# Minibinder design against CheX

The target was the chemotaxis protein CheX from Oscillospiraceae.

Target sequence: MNTALPKDQLQEVLDRITREVTRESVGIQLAQGESSPGEDLCTVHIGFSQGFHSTLSLRADTAMLTRLTQSFIQEENVIPQDVEDVAKEYFNVLCGQISSALFQATKIASRFTVPAFQQGSFSPEDYQEQFVLSYADENNGSAQLVHFVPVTGEQPETGDTTQTNEEKRR

Starting binder: MSEMEELARLARELATTPLARRVAEKFLPLYEKQFRRLREHGLPREEAIAQVFPPGSPMHNIIRRKQKQ

In silico complex, binder last:
Amino acid sequence: MNTALPKDQLQEVLDRITREVTRESVGIQLAQGESSPGEDLCTVHIGFSQGFHSTLSLRADTAMLTRLTQSFIQEENVIPQDVEDVAKEYFNVLCGQISSALFQATKIASRFTVPAFQQGSFSPEDYQEQFVLSYADENNGSAQLVHFVPVTGEQPETGDTTQTNEEKRR
Amino acid sequence: MSEMEELARLARELATTPLARRVAEKFLPLYEKQFRRLREHGLPREEAIAQVFPPGSPMHNIIRRKQKQ
């Protein structure tokens, strides 16, 4: 079970909040599309639990995150640490808005982790399915918000603290 | 002092670098929107703060220190 909302309502919430937060925080207008980030990309991800079960991931062209950072702090000269710091807090805020909107709709509180940032792509070791929302900005930068649905009944490994196999359970 | 004013003060105090302060000020309205939504729908104060500033964040570390006092 990943949330009390039907998939289409969940997708609407994810999409609406992503576009609203991005416009409100950094003035970037995101358009839905079919593009995906290129080889020079970064990923920020967060684990949700309780009322919403997900590994939620934002992957985006590094150049797009750099422009977001420049726009956000109003400076042209930014270093990679600035990009990581801003991207992590941007995604933390985005996930907070998602979490509170889901709580308002379902009355079931969720929790989420501190953002993790890395160069390159990220996927959790195991998941049942994924939802992908694809975006482009006005400079043809690409970003994707990916909701990885955890495996249902993951299962009788119950509170398992080991998970070292891929075709294995969990 | 209101809960919202305390939230804003915590955000500013936890931002220990000039960049972090600028980031906190830009996101403050969204922190407040999240917190208000959580509180209005019944989440306890400490739990709502923990969602706005998740474990391991600079703000979470300060919250833990205040709880020990």
């Amino acid at each position: 079970m990943n949330t009390a909302l039907p998939k289409d309502q969940l997708q609407e919430v994810l999409d609406r909040i992503t576009r609203e937060v991005t416009r409100e925080s950094v003035g970037i207008q995101l358009a839905q599309g079919e593009s995906s980030p290129g080889e020079d990309l970064c990923t920020v991800h967060i684990g949700f639990s309780q009322g919403f079960h997900s590994t939620l991931s934002l992957r985006a062209d590094t150049a797009m995150l750099t422009r977001l950072t420049q726009s956000f702090i109003q400076e042209e000269n930014v270093i990679p640490q600035d990009v990581e710091d801003v991207a992590k807090e941007y995604f933390n805020v985005l996930c907070g808005q998602i979490s509170s909107a889901l709580f308002q709709a379902t009355k079931i509180a969720s929790r989420f982790t501190v953002p993790a940032f890395q160069q390159g792509s990220f996927s959790p070791e195991d998941y049942q399915e994924q939802f992908v929302l694809s975006y482009a900005d006005e400079n043809n930068g690409s970003a994707q918000l990916v909701h990885f649905v955890p495996v249902t009944g993951e299962q009788p490994e119950t509170g398992d603290t080991t998970q070292t196999n891929e075709e294995k359970r969990r | 002092m209101s809960e919202m004013e305390e939230l804003a003060r915590l955000a500013r105090e936890l931002a220990t670098t000039p960049l972090a302060r600028r980031v906190a000020e830009k996101f403050l309205p969204l922190y407040e929107k999240q917190f208000r939504r959580l509180r209005e729908h019944g989440l306890p104060r400490e739990e709502a703060i923990a969602q706005v500033f998740p474990p391991g964040s600079p703000m979470h570390n300060i919250i833990r220190r205040k709880q020990k006092q």

All structures and binding outcomes described here were computed, not measured.

## 1. K33M+R37E

With K33M+R37E, the binder was predicted to hold the target more weakly, and no reliable pose emerged. Binder K33 had only grazed target Q97, whereas R37 had hydrogen-bonded to the target's Q97 backbone, S100 and Q104. Glutamate is shorter and cannot donate those bonds, making R37E the likelier cause.

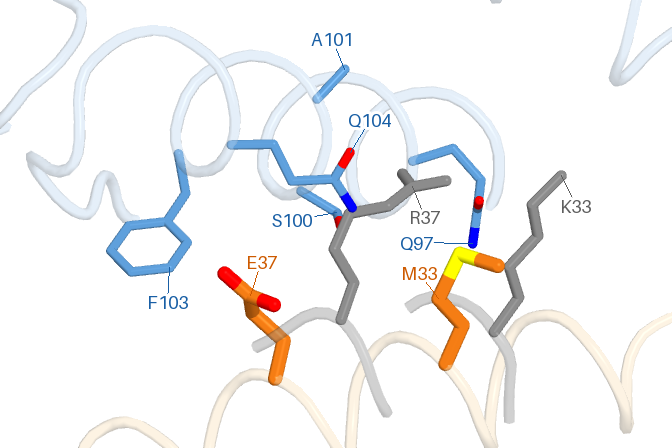
R37E and K33M near target Q97, S100 and Q104, with old side chains gray, new ones orange and target residues blue. Throughout, dashed lines are the polar contacts of just the one model drawn; the discussion ignores those that don't recur across predictions.

## 2. R22A+L43T

Our model suggested that R22A+L43T hindered recognition, leaving the binding mode uncertain. Binder R22 had lain against target I73, bonded to its backbone and formed a salt bridge with E75, all beyond an alanine. Binder L43 had rested on target F103, to which threonine offers less nonpolar surface. Either loss could have mattered.

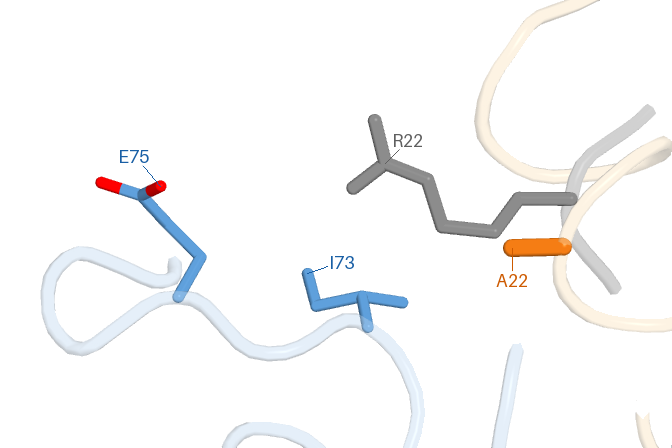
R22A beside target I73 and E75.

## 3. R22S+K33A+L38T

R22S+K33A+L38T was annotated as affinity-reducing in the prediction, with no dependable placement on the target. Serine lacks the reach and charge that binder R22 had used at target I73 and E75. L38T also shortened a side chain that had covered target S100 and F103, while K33A risked only a marginal contact.

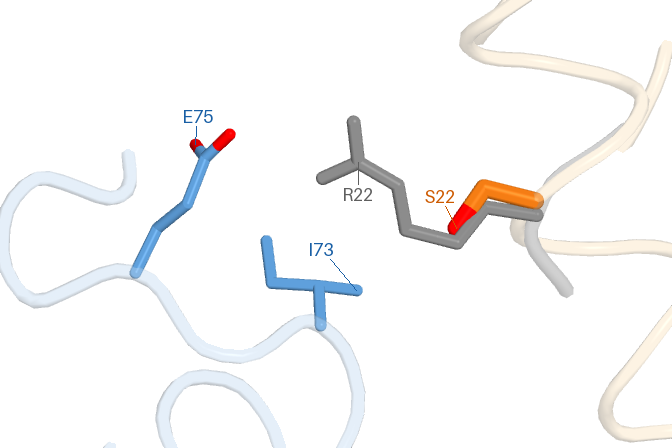
R22S beside target I73 and E75, with the mutant overlaid on the earlier pose.

## 4. R22F+G56W

The change R22F+G56W loosened the predicted hold, and the pose was unresolved. Phenylalanine is large but cannot replace the polar bonds from binder R22 to target I73 and E75. Tryptophan may also have crowded or strained the binder loop where G56 had brushed target V114.

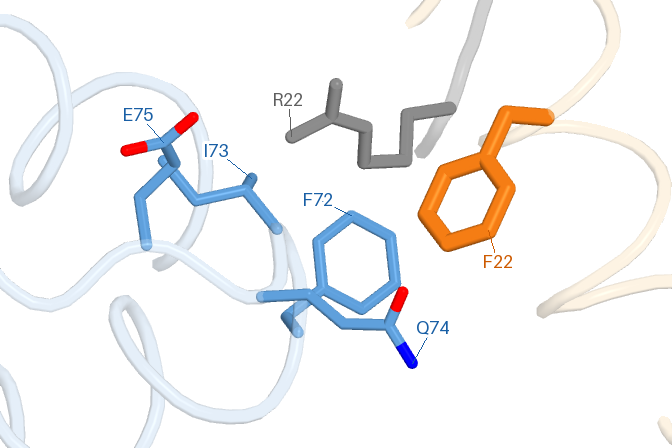
R22F among target F72, I73, Q74 and E75.

## 5. L30T

It seemed that L30T left predicted affinity far lower, with no trustworthy pose. Binder L30, in helix 2, had packed against target V93 and Q97 while its backbone bonded to Q97. Because this swap came alone, it pinned the loss on one position, which apparently needed leucine's nonpolar reach. Threonine's branching close to the backbone may also have weakened the helix.

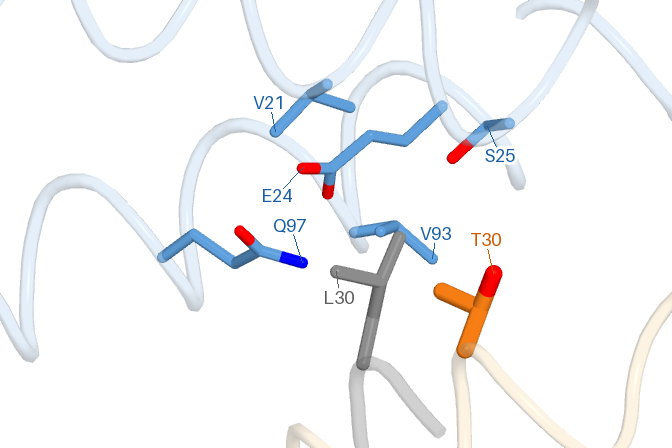
L30T facing target V21, V93 and Q97.

## 6. L19F+H41Y

The modelled outcome of L19F+H41Y was a less stable complex of uncertain geometry. Binder L19 had touched target I73, and binder H41 had sat against target F103 and Q104. Both swaps added bulk at existing contacts, so crowding was plausible at either site.

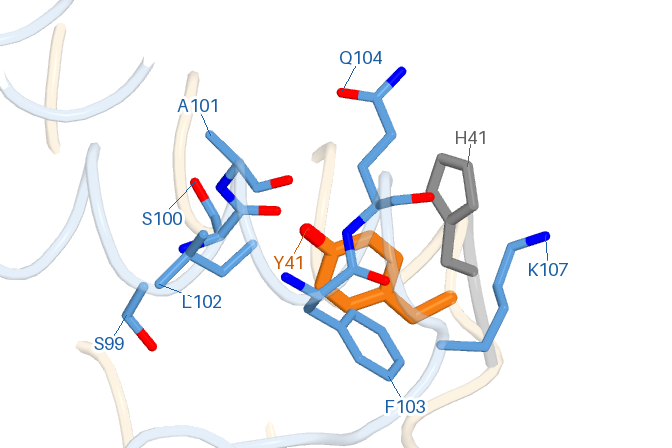
H41Y near target F103, Q104 and K107, with the mutant overlaid on the earlier pose.

## 7. F27L+L38F

Adopting F27L+L38F was expected to weaken the hold. Binder F27 had spanned target S25, F72, E89, Y90 and V93, but leucine no longer reached S25 or Y90. Phenylalanine at binder position 38 kept target S100 and lost F103, and binder V23 slipped off target F72. Exchanging the ring and the leucine thus thinned the packing at both sites.

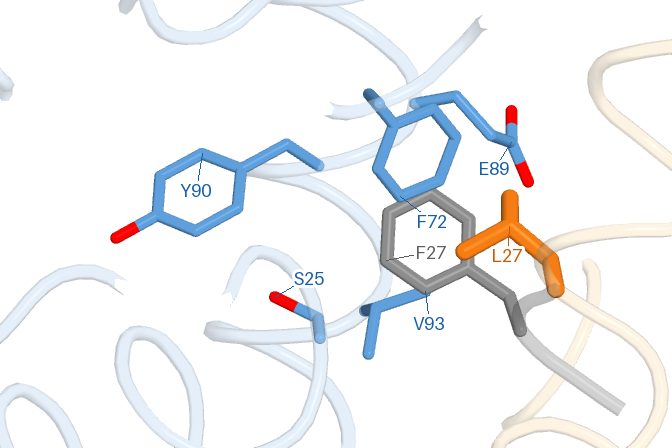
F27L amid target S25, F72, E89, Y90 and V93.

## 8. H41N

Our model suggested that H41N enhanced recognition, and this mutant became the best design so far. Asparagine preserved histidine's packing on target F103 and Q104 and added a hydrogen bond to target K107. Its compact amide probably suited this partly polar edge of the site. The gain came despite binder R22 losing its bond to the target I73 backbone.

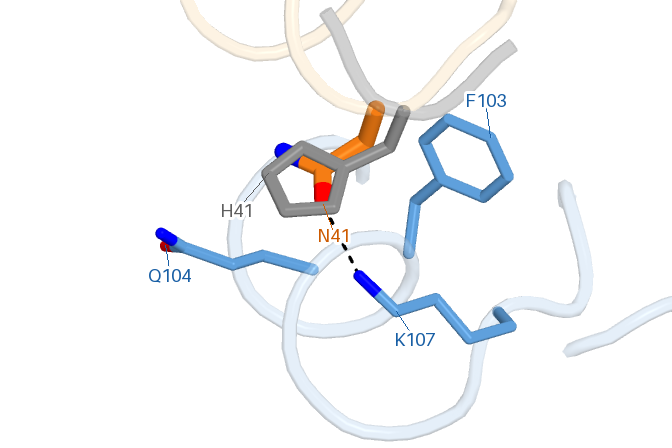
H41N beside target F103, Q104 and K107.

## 9. L43M+P58I

The prediction annotated L43M+P58I as affinity-enhancing, and both swaps were carried forward. Binder M43 lay on target F103 as leucine had. Binder P58, in helix 4, had touched target P115, whereas isoleucine packed against target D85 and E89 and bonded to E89 through its backbone. Replacing proline frees a backbone NH, which may explain that bond, though neither swap was tested alone. Elsewhere, binder R22 regained its bond to target I73, and binder L30 reached target V21.

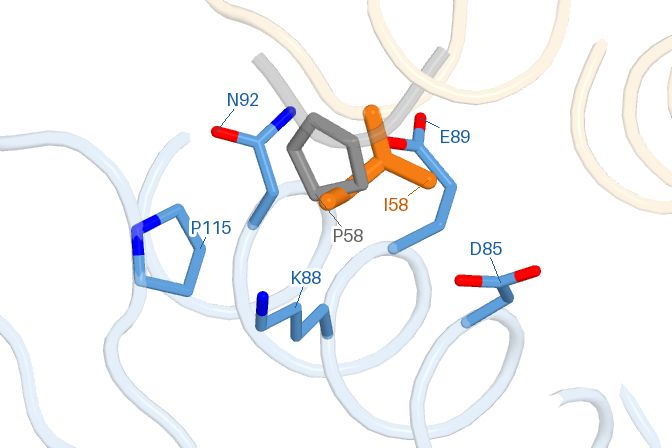
P58I near target D85, E89 and P115.

## 10. I63L

The change I63L made the predicted hold neither tighter nor looser, so it was not kept. Neither side chain at this position in binder helix 4 made lasting contact with the target, consistent with a conservative swap having little effect.

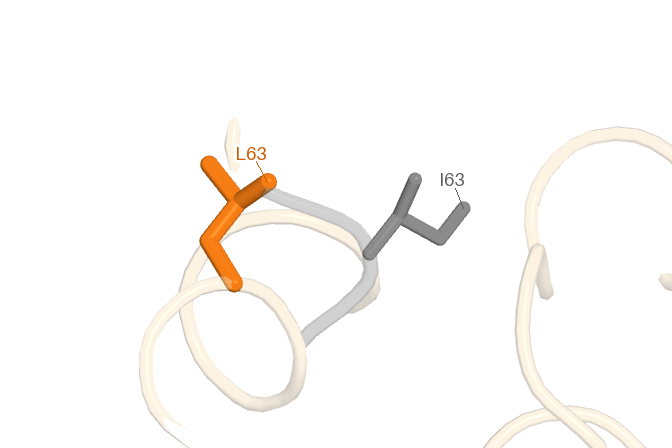
I63L with the old binder overlaid on the new pose and no target residue near enough to draw.

## 11. K26Y+F27K+I58N

K26Y+F27K+I58N appeared to leave computed affinity far lower, and the binder could not be placed reliably. F27K put a charge where the binder's ring had met target F72, Y90 and V93, probably a costly exchange. However, K26Y also altered a contact with target F72, and I58N replaced the side chain lying on target D85 and E89.

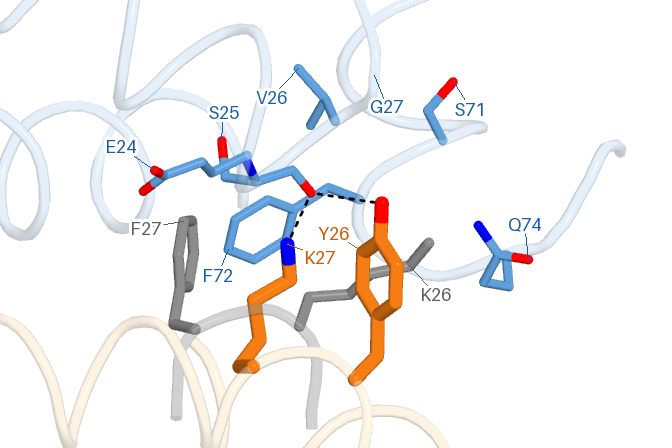
F27K and K26Y near target S25, S71 and F72.

## 12. R36E+M43L+I58S

R36E+M43L+I58S was predicted to destabilize the complex greatly, leaving no credible pose. Binder R36 had made no persistent target contact, and M43L restored a leucine that had previously packed on target F103. Suspicion therefore fell on I58S, which removed the bulk against target D85 and E89, although the charge reversal could have contributed.

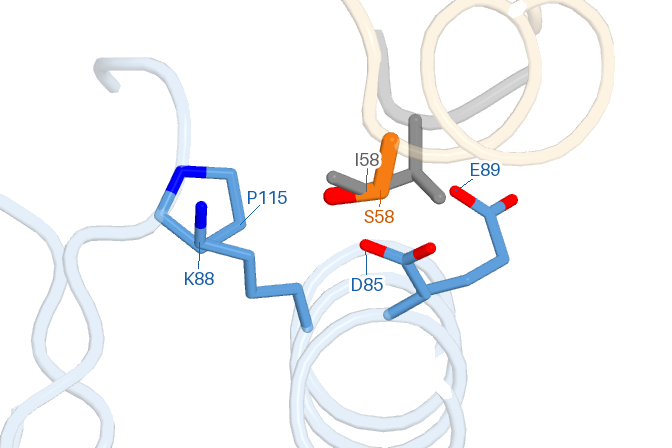
I58S near target D85, K88 and E89.

## 13. A8I+K26R+I63L

With A8I+K26R+I63L, the target was expected to be held more tightly, and this mutant became the best design so far. Binder R26 kept lysine's packing on target F72 and added hydrogen bonds to the backbones of target S25, S71 and F72, a task suited to arginine's broad donor group. Binder L19 and R22 also gained contacts with F72. Binder positions 8 and 63 stayed off the target, and I63L alone had been neutral, so K26R was the likeliest contributor.

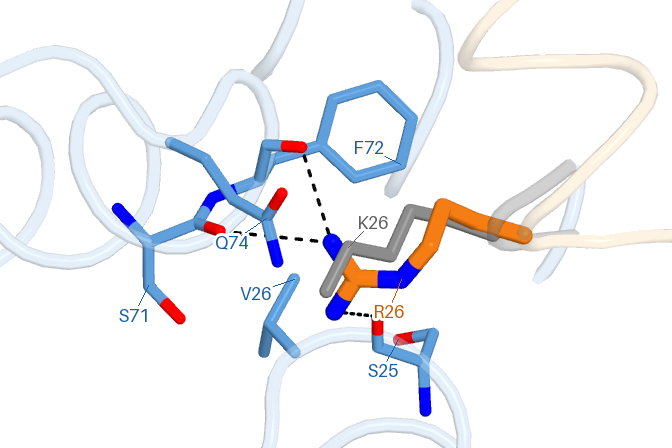
K26R beside target S25, S71 and F72.

## 14. L30D+Q51N

Our model indicated that L30D+Q51N hindered recognition. Binder D30 gained a hydrogen bond to target S25, but lost packing on V21 and Q97 and brought its negative charge close to target E24. As with threonine, a short polar residue seemed a poor substitute for leucine. Meanwhile, binder N51 lost glutamine's bond to the target S110 backbone and only skimmed S99 and S110.

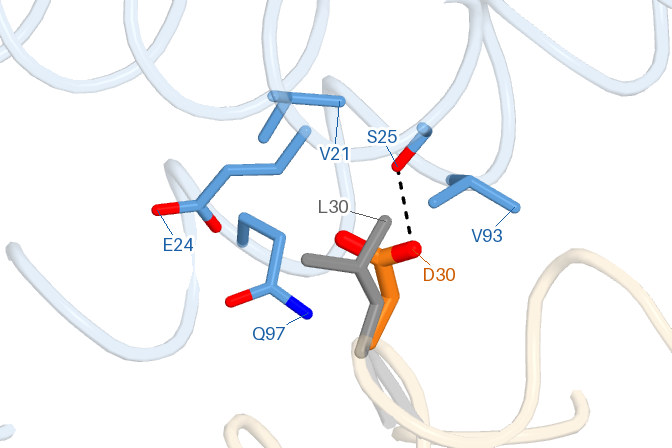
L30D near target V21, E24, S25, V93 and Q97.

## 15. T17E+Q34N

The computed annotation for T17E+Q34N was affinity-reducing. Binder position 17 had no stable target contact before or after. Binder Q34 had lain over target G96 and bonded to its backbone, whereas the shorter asparagine bonded to target S100 instead. Glycine leaves the target helix exposed, and glutamine's length probably helped cover it. Binder R22 also lost its bond to the target F72 backbone.

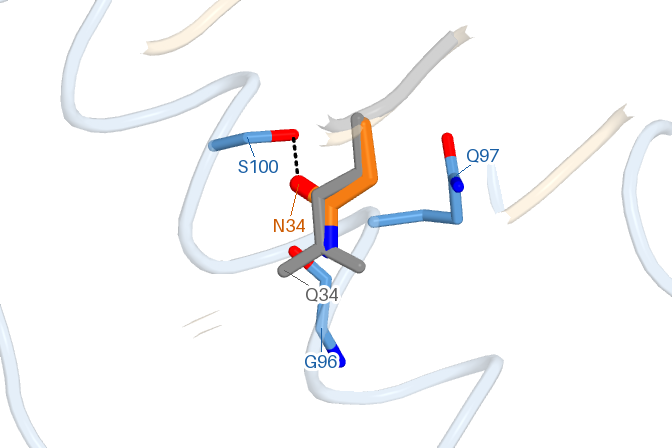
Q34N facing target G96, Q97 and S100.

## 16. N41L+G42N+R65K

The change N41L+G42N+R65K made the modelled hold much looser. Binder L41 still packed on target F103 and Q104 but lost all contact with K107, including the hydrogen bond, reinforcing the case for asparagine. G42N removed a faint contact with target F103 and may have strained the binder loop following helix 2. Binder position 65 remained off the interface.

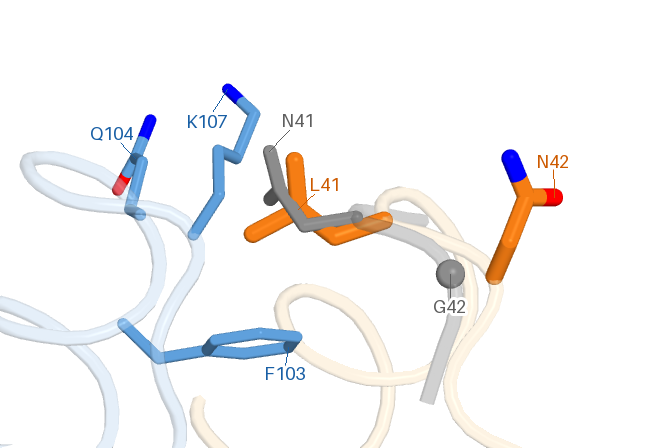
N41L and G42N near target F103, Q104 and K107.

## 17. R21K+L28Q

It seemed that R21K+L28Q left predicted affinity higher, and both swaps were kept. Neither position in binder helix 2 touched the target consistently, before or after, so the contacts did not explain the gain.

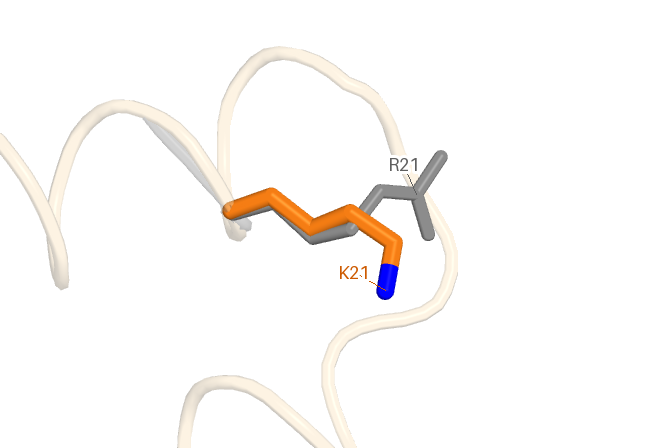
R21K, with no target residue near enough to draw.

## 18. E6K+P18L

The predicted outcome of E6K+P18L was an essentially unchanged complex, and the swaps were not adopted. Binder K6 stayed clear of the target, and L18 made only glancing contact with target I73 and E75. Binder R22 lost its bond to the target F72 backbone and its packing on Q74, without evident net cost.

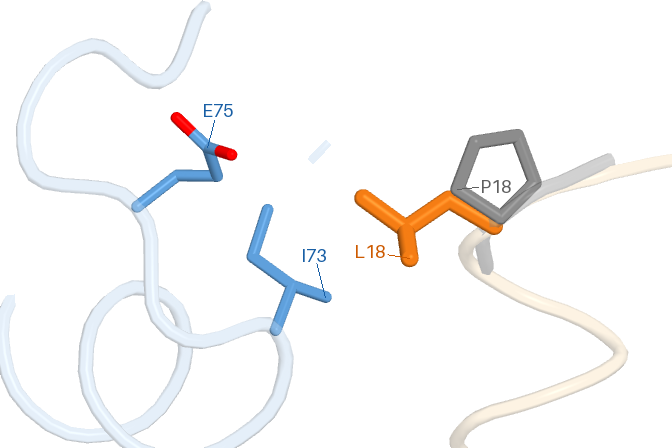
P18L near target I73 and E75.

## The final design and what CheX wants

The best design overall was mutant 17, carrying A8I+R21K+K26R+L28Q+H41N+L43M+P58I+I63L. It was predicted to bind far better than the starting binder, through a confidently modelled interface.

Final binder: MSEMEELIRLARELATTPLAKRVAERFQPLYEKQFRRLRENGMPREEAIAQVFPPGSIMHNILRRKQKQ

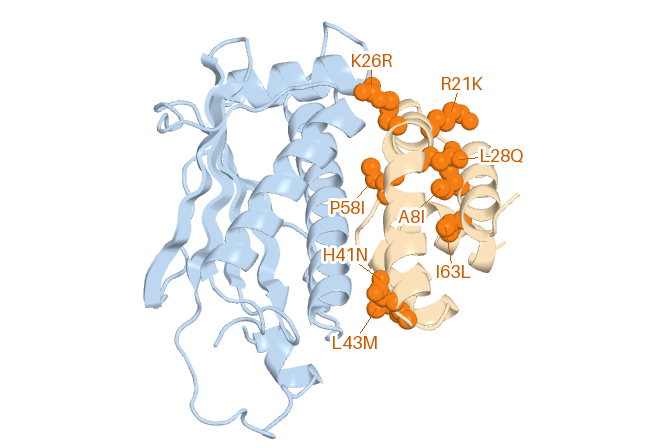
The final complex, with the target pale blue, the binder pale orange and side chains that differ from the start as orange spheres.

The predictions favored an interface carried by binder helix 2, with a nonpolar center: an aromatic F27 against target F72, Y90 and V93, and L30 against target V21, V93 and Q97. At one end, they favored long hydrogen-bond donors, with binder R22 reaching the target's F72 backbone and Q74, and binder R26 reaching the backbones of target S25 and S71.

Farther along, the favored binder had Q34 over target G96, R37 bonding to target Q97 and S100, and flexible nonpolar L38 and M43 on target F103. A small polar N41 met target K107. Outside helix 2, binder Q51 bonded to target S99 and S110, and I58 supplied both packing and a backbone bond to target E89.

The predictions disfavored short polar or acidic residues at binder position 30, loss of the ring at 27, replacement of R22 or R37, shorter amides at 34 and 51, leucine or tyrosine at 41, and small polar residues at 58. Only L30T and H41N isolated an interface position, so the remaining preferences were inferences from combined swaps.